# Nanobody substitutions against ribonuclease P protein component

Target, the bacterial ribonuclease P protein component: MRKPREFHRVYAEGKRFEGRLMTVFIMPSATGFQRLGITASKKAIGNAVQRNRAKRLLRETFRLSKAKLNELETKFDWVLNARRNLLRVKLEQPLKEFRQIVERVKIFELKIKQGEENVKAEAK

Starting nanobody, numbered sequentially along its chain: QVQLVESGGGLVQVGGSLRLSCVVSGSTLFGLTNGWYRQAPGKRREMVADITFGITINYAGSVKGRFTISRDNAKKTSYLQMNNVKPEDTGVYYCRLRAGIDYWGQGTQVTVSS

Predicted structure:
């Protein structure tokens, strides 16, 4: 994700999934790709070293979850917001949590598919 | 990159029907929030109908029961079926796609005459 406004929209209007280590926001993508944005606020996380570590953990979590993300039929824009507890853990925990969140996203994806049938234009 | 092109506007008699189309290029439509807005001269642009995340349909109270939003994801086209049109339906109708940011079409004029 390259434009701040795109990620602000996902953050403001996307579907939210909360975890202990991160909060995840998604919005179906206009592109054909899963896209990633990461936030780590000074208030929630702390100094630049701490924020950079939190961002690195989340980026690696997303990268290593590629096989799980490929189970989704829908491409999403993802915003991963670091929570303070992320600073106290190693990669294994955010990886497990994110994969559990992806399972919840699969349920949301099913709702999208069902809804699309209800709004489908009638063929003649 | 992402473009929305509305069509199907024109002159329609009171009580008549009109179908607006919005063709999307440079993006998918499936699962995205898409809607129709209108603006009459001297008035603010107002929501007419939308499909939120492909799941929820919303209509302005003034058009409920008369207008229907739908879409064809294979053709990347959103439709607004306008039935039993009234003079107050006159205005420029805009297609909106919400995907990271808002994308808007150029608008298509609908004029309801007696």

All structures were computed, and each outcome came from comparing predicted interfaces rather than from measurement.

## The CDR loops

Round 1 put arginine in place of Ala99 and glycine in place of Asp102, and the nanobody was predicted to bind far worse. Ala99 had rested against target Ala30, while Asp102 had formed a salt bridge with target Arg9. The variant could not be placed reliably. Removing an acid and adding a base near Arg9 may have caused repulsion, since binder Arg96 and Arg98 already lay close to it.

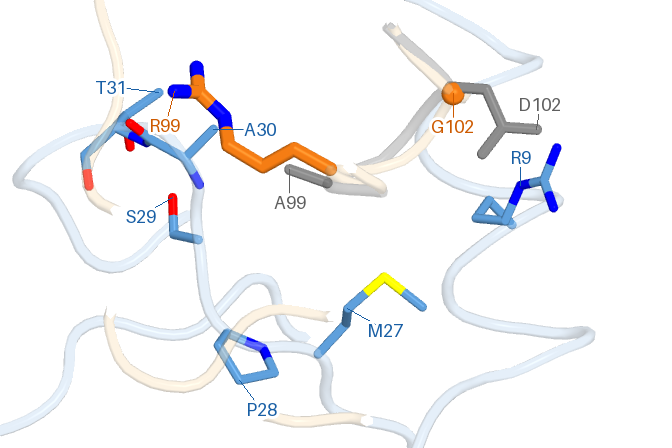
Arginine in place of Ala99 and glycine in place of Asp102, overlaid on the earlier pose near target Arg9 and Ala30, with old side chains gray, new ones orange and target residues blue. Dashes in these pictures mark polar contacts in a single prediction; the text follows the consensus of the predictions, so the two can differ.

With glutamate in place of Phe53 and arginine in place of Ile101, round 2 was also predicted to bind far worse. Phe53 in CDR2 had covered target Met27, Pro28 and Phe108, and Ile101 in CDR3 had met target Arg5 and Glu6. No dependable complex emerged. A carboxylate would be expected to suit the first, hydrophobic patch poorly, although either substitution could have been responsible.

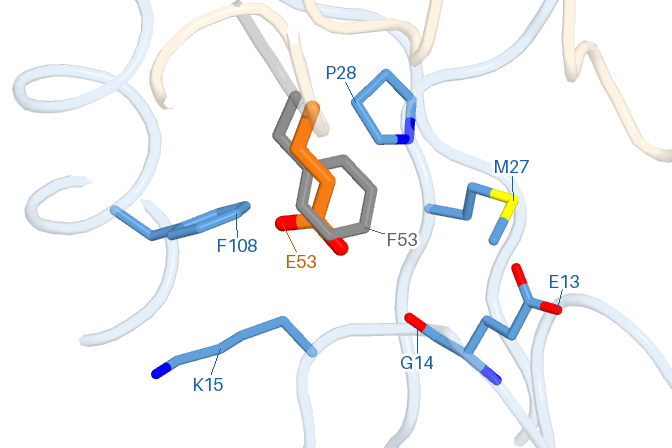
Glutamate in place of Phe53, overlaid on the earlier pose near target Met27, Pro28 and Phe108.

Round 3 tried serine in place of Phe30 and asparagine in place of Gly100, and predicted binding worsened. Phe30 in CDR1 had lain against the target helix at Ile112, Lys113 and Glu116, whereas Gly100 had only grazed the target. The new arrangement was uncertain, but serine probably could not replace the ring's broad contact.

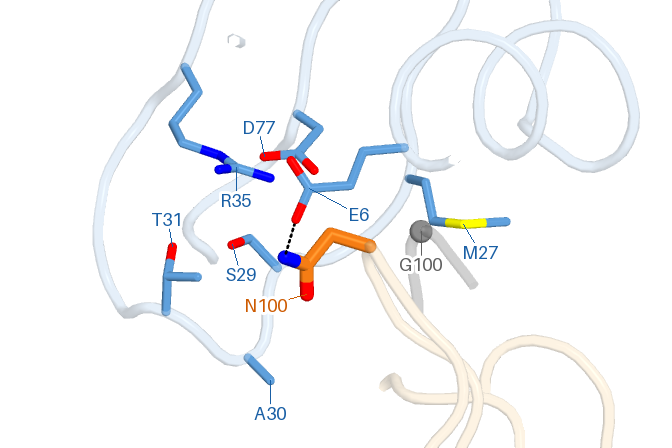
Asparagine in place of Gly100, near target Glu6, Arg35 and Asp77.

Isoleucine in place of Ser27 and tryptophan in place of Ile101 left predicted binding about the same in round 4. Ile27 turned a glancing contact with target Ala30 into packing, and Trp101 reached target Lys3 as well as Arg5 and Glu6. The extra contact brought no evident benefit, so the starting sequence remained the working design.

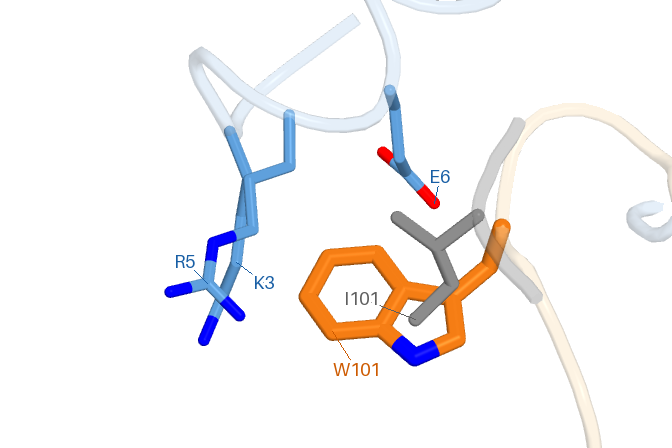
Tryptophan in place of Ile101, beside target Lys3, Arg5 and Glu6.

In round 5, valine in place of Thr28 and asparagine in place of Phe30 gave far worse predicted binding. Thr28 had merely brushed target Ser29 and Ala30, making the loss of the ring against target Ile112 the likelier cause. The variant's own contacts could not be established.

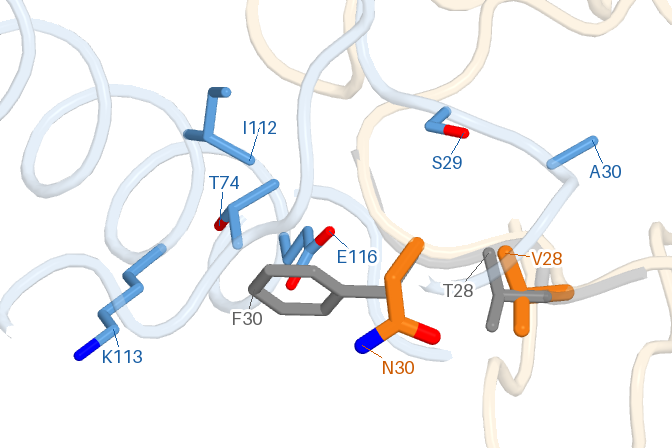
Valine in place of Thr28 and asparagine in place of Phe30, near target Ala30, Ile112 and Glu116.

Round 6, with phenylalanine in place of Ile55, was predicted to bind about as well as the working design and was not kept. Ile55 had touched target Phe108, Lys111 and Ile112; the ring retained Ile112 and reached along the helix to Gly115, Glu116 and Val119. Binder Phe53 and Arg98 gained packing, but Gly54 lost its backbone hydrogen bond to target Glu116 and binder Phe30 lost target Lys113. Gains and losses seemed to cancel.

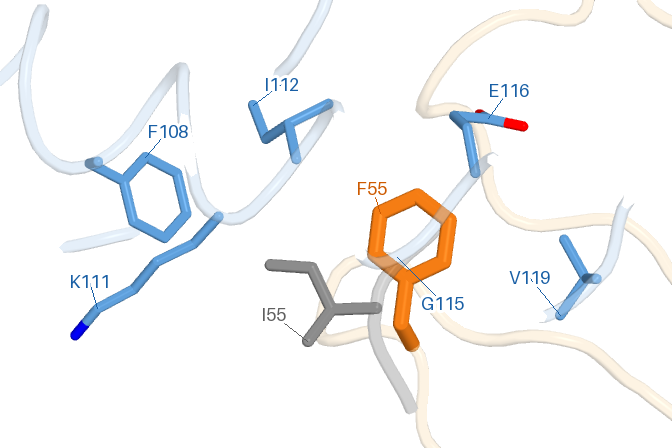
Phenylalanine in place of Ile55, alongside target Phe108, Ile112, Glu116 and Val119.

## CDR1 between the target's loop and helix

Leucine in place of Ser27, alone in round 7, was predicted to make binding worse. Serine had only skimmed target Ala30, and the variant had no reliable placement. The contacts did not explain this, especially as isoleucine had been tolerated here in round 4's pair.

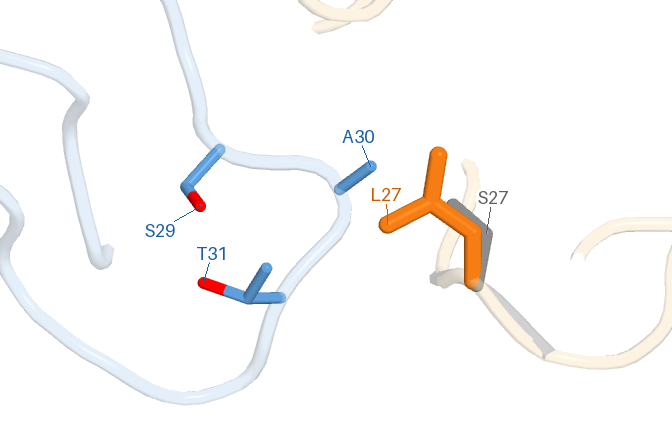
Leucine in place of Ser27, overlaid on the earlier pose near target Ser29, Ala30 and Thr31.

Round 8 placed threonine at both Ser27 and Gly31, and the variant was predicted to bind far worse. Ser27 had made little contact, but the backbone of Gly31 had hydrogen-bonded to target Glu116. A branched side chain might have disturbed that geometry, though no trustworthy complex was obtained to show it.

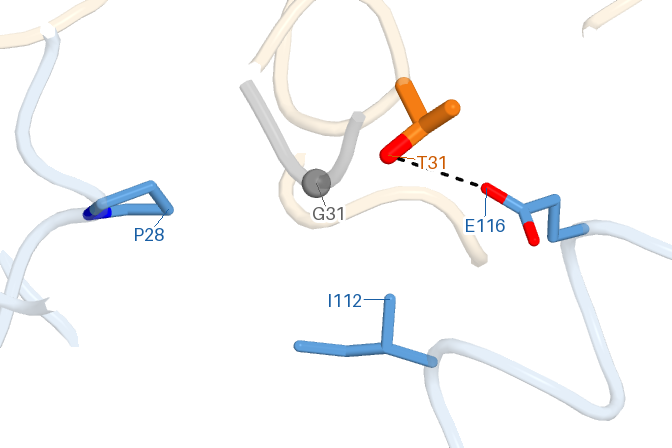
Threonine in place of Gly31, near target Pro28, Ile112 and Glu116.

Round 9 put tyrosine in place of Phe30 and isoleucine in place of Leu32; the variant was predicted to bind better and became the working design. Tyr30 stayed against target Ile112 and Glu116 but no longer met Lys113, while Ile32 kept leucine's contacts with target Pro28 and Ala30. Both substitutions preserved side-chain character and may have refined the fit, but neither made a new contact that explained the gain.

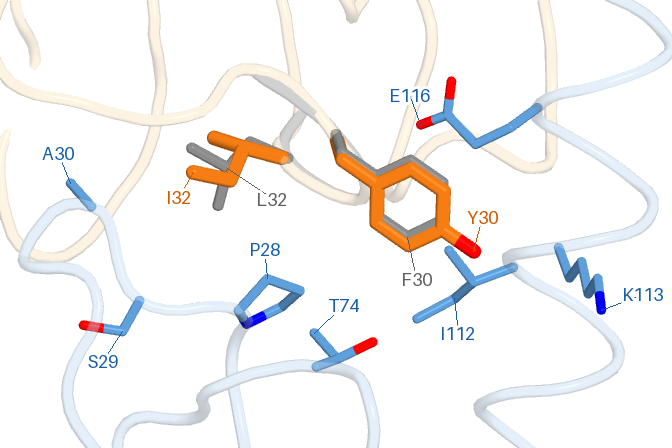
Tyrosine in place of Phe30 and isoleucine in place of Leu32, with target Pro28, Ala30, Ile112 and Glu116.

## Hydrophobic patches and neighbouring charges

Isoleucine in place of Tyr30 and lysine in place of Arg98 made predicted binding far worse in round 10. The pair removed the ring from target Ile112 and altered the side chain that had formed a salt bridge with target Glu13. Lysine keeps the charge but has less reach than arginine. With the complex unresolved, either change could have mattered.

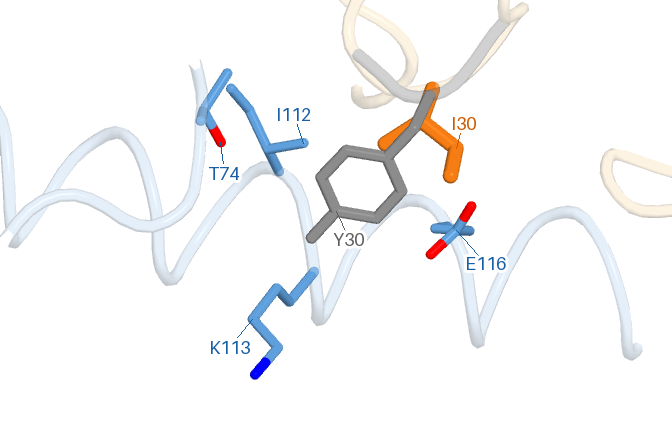
Isoleucine in place of Tyr30, near target Ile112, Lys113 and Glu116.

Round 11 combined threonine in place of Phe53 with phenylalanine in place of Gly54 and was predicted to bind worse. Phe53 had contacted target Pro28 and Phe108; Thr53 met Met27 and Pro28. Phe54 spread across target Gly14, Lys15, Pro28, Phe108 and Ile112 but lacked glycine's backbone bond to Glu116. Binder Tyr30 lost target Ile112, and binder Ile55 shifted its contacts along the helix. The new ring apparently gained its packing at the expense of existing interactions.

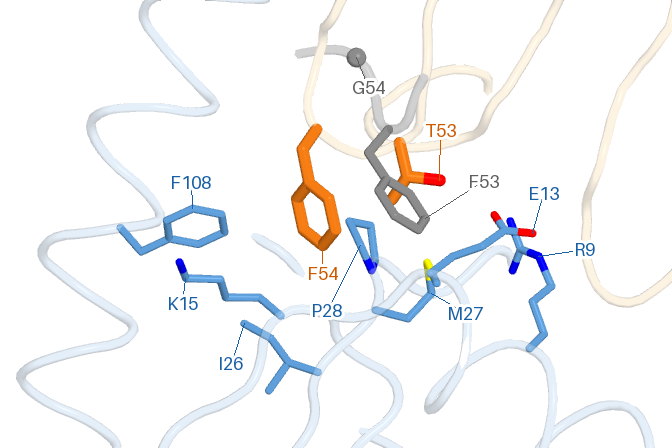
Threonine in place of Phe53 and phenylalanine in place of Gly54 near target Lys15, Pro28 and Phe108, with the old binder overlaid on the new pose.

For round 12, glutamate in place of Ile32, the prediction was far worse binding. Isoleucine had sat against target Pro28 and Ala30, and the variant found no convincing position. This lone substitution suggested that the nonpolar contact could not compensate for stripping water from a carboxylate.

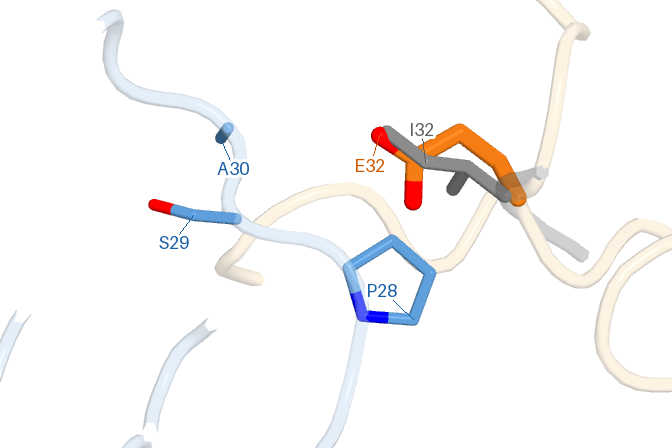
Glutamate in place of Ile32, beside target Pro28, Ser29 and Ala30.

Round 13 used lysine in place of both Ile55 and Gly100, and predicted binding was far worse. Ile55 had packed against target Phe108, Lys111 and Ile112, and Gly100 had lightly touched a surface including target Arg5 and Arg9. Either lysine could therefore have met a like charge, although their actual contacts were uncertain.

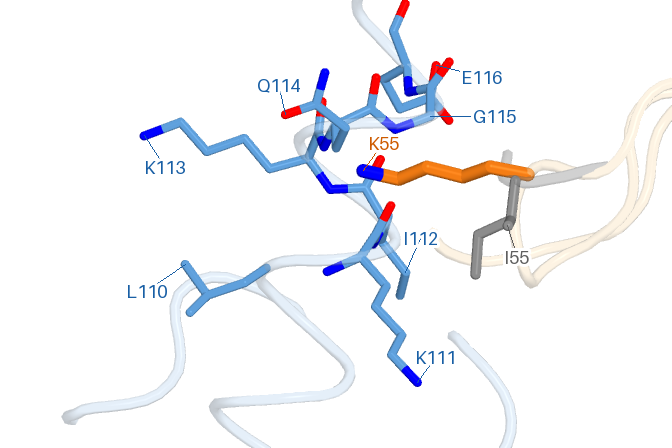
Lysine in place of Ile55, overlaid on the earlier pose near target Lys111, Ile112 and Glu116.

With isoleucine in place of Tyr30 and leucine in place of Ile32, round 14 was predicted to bind far worse. The variant could not be positioned with confidence. Leucine had already fitted against target Pro28 and Ala30 in the starting design, so the missing ring against target Ile112 and Glu116 was the more plausible cause.

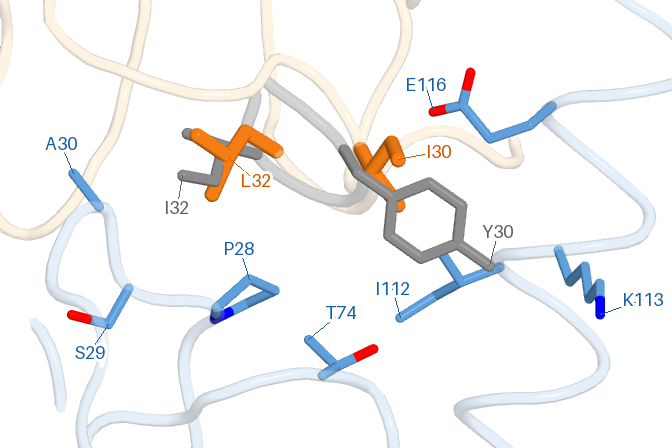
Isoleucine in place of Tyr30 and leucine in place of Ile32, near target Pro28, Ala30 and Ile112.

## CDR3 and its surroundings

Proline in place of Ala99 and leucine in place of Tyr103 led to far worse predicted binding in round 15. In the working design, Ala99 had only grazed target Arg9, Met27 and Ala30, and Tyr103 had made no consistent contact. Those contacts explained little, and no reliable complex emerged. Proline may have constrained the loop unfavorably.

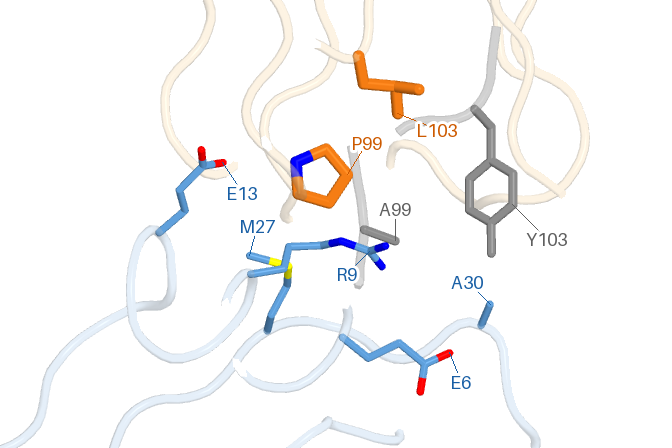
Proline in place of Ala99 and leucine in place of Tyr103, with target Arg9, Met27 and Ala30.

Round 16 introduced serine in place of both Thr28 and Gly100, was predicted to bind better, and became the working design. Where glycine had hardly touched the target, Ser100 packed against target Glu6 and hydrogen-bonded to Arg35 and Asp77. A hydroxyl can both donate and accept hydrogen bonds, which suits such mixed charges. Binder Asp102 also gained packing on target Arg9. Ser28 made no steady contact, and binder Ser27 lost a hydrogen bond to target Ala30, so Ser100 was the likelier contributor, though it was never tested alone.

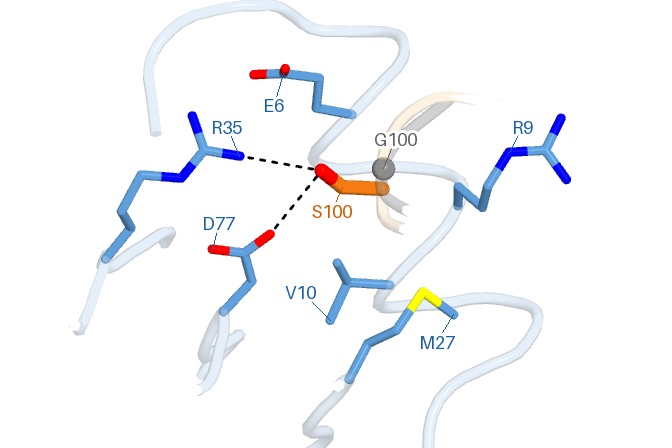
Serine in place of Gly100, among target Glu6, Arg9, Arg35 and Asp77.

Methionine in place of Tyr103 left predicted binding essentially unchanged in round 17 and was not carried forward. Tyrosine had by then brushed target Ala30, while methionine made no lasting contact. Despite shifts elsewhere, including a backbone hydrogen bond from binder Ser100 to target Arg9, the position appeared peripheral.

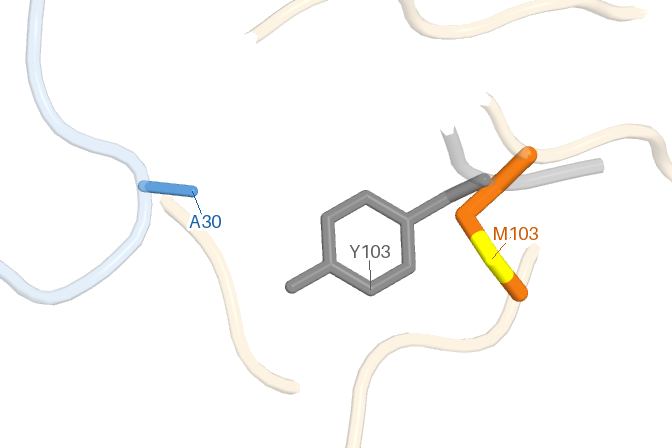
Methionine in place of Tyr103, with target Ala30.

## CDR2 and the target's C-terminal end

Round 18 put valine in place of Ile51, and the variant was predicted to bind better and was kept. Both side chains packed against target Val119. With valine, framework Arg71 of the binder also packed there, and binder Ser27 regained its hydrogen bond to the backbone of target Ala30. The smaller side chain may have let the surfaces settle together more closely.

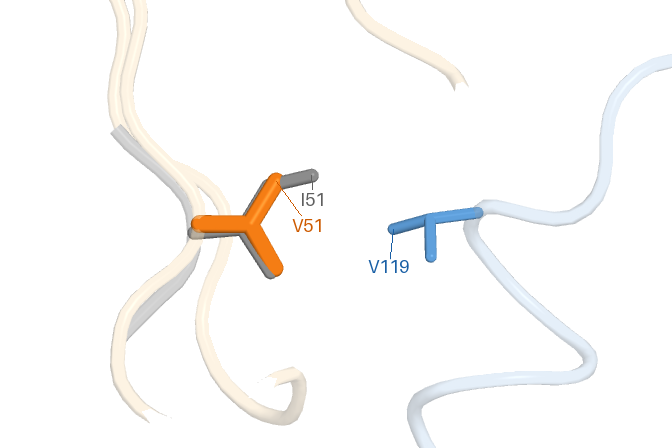
Valine in place of Ile51, beside target Val119.

## The whole interface

The best design carried Ser28, Tyr30, Ile32, Val51 and Ser100. It was predicted to bind far better than the starting nanobody, with moderate confidence in the modelled interface.

Final sequence: QVQLVESGGGLVQVGGSLRLSCVVSGSSLYGITNGWYRQAPGKRREMVADVTFGITINYAGSVKGRFTISRDNAKKTSYLQMNNVKPEDTGVYYCRLRASIDYWGQGTQVTVSS

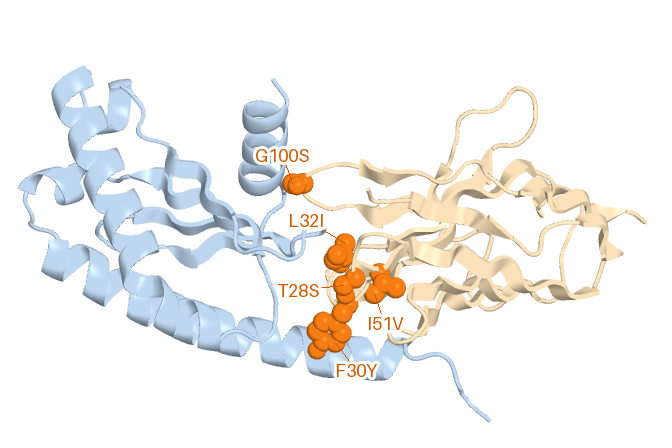
The final complex, with the target pale blue, the binder pale orange and side chains that differ from the start as orange spheres.

The predictions favored an aromatic ring at binder position 30 against target Ile112, an aliphatic residue at binder position 32 against target Pro28 and Ala30, and hydrophobic residues at binder positions 53 and 55 around target Phe108. Compact side chains suited two other sites: valine at 51 against target Val119, and probably serine at 100 beside target Arg35 and Asp77.

The favored designs also kept a polar network. Binder Gly31, Gly54, Arg71 and Asn73 converged on target Glu116, and the backbone of Arg71 paired with target Val119 and Ala121. Binder Arg98 and Asp102 formed salt bridges with target Glu13 and Arg9, respectively.

The predictions argued most directly against glutamate at binder position 32 and leucine at 27. Paired substitutions also cautioned against losing the ring at 30, placing charges at 53 or 55, enlarging the glycines at 31 and 54, and adding proline or more positive charge to CDR3.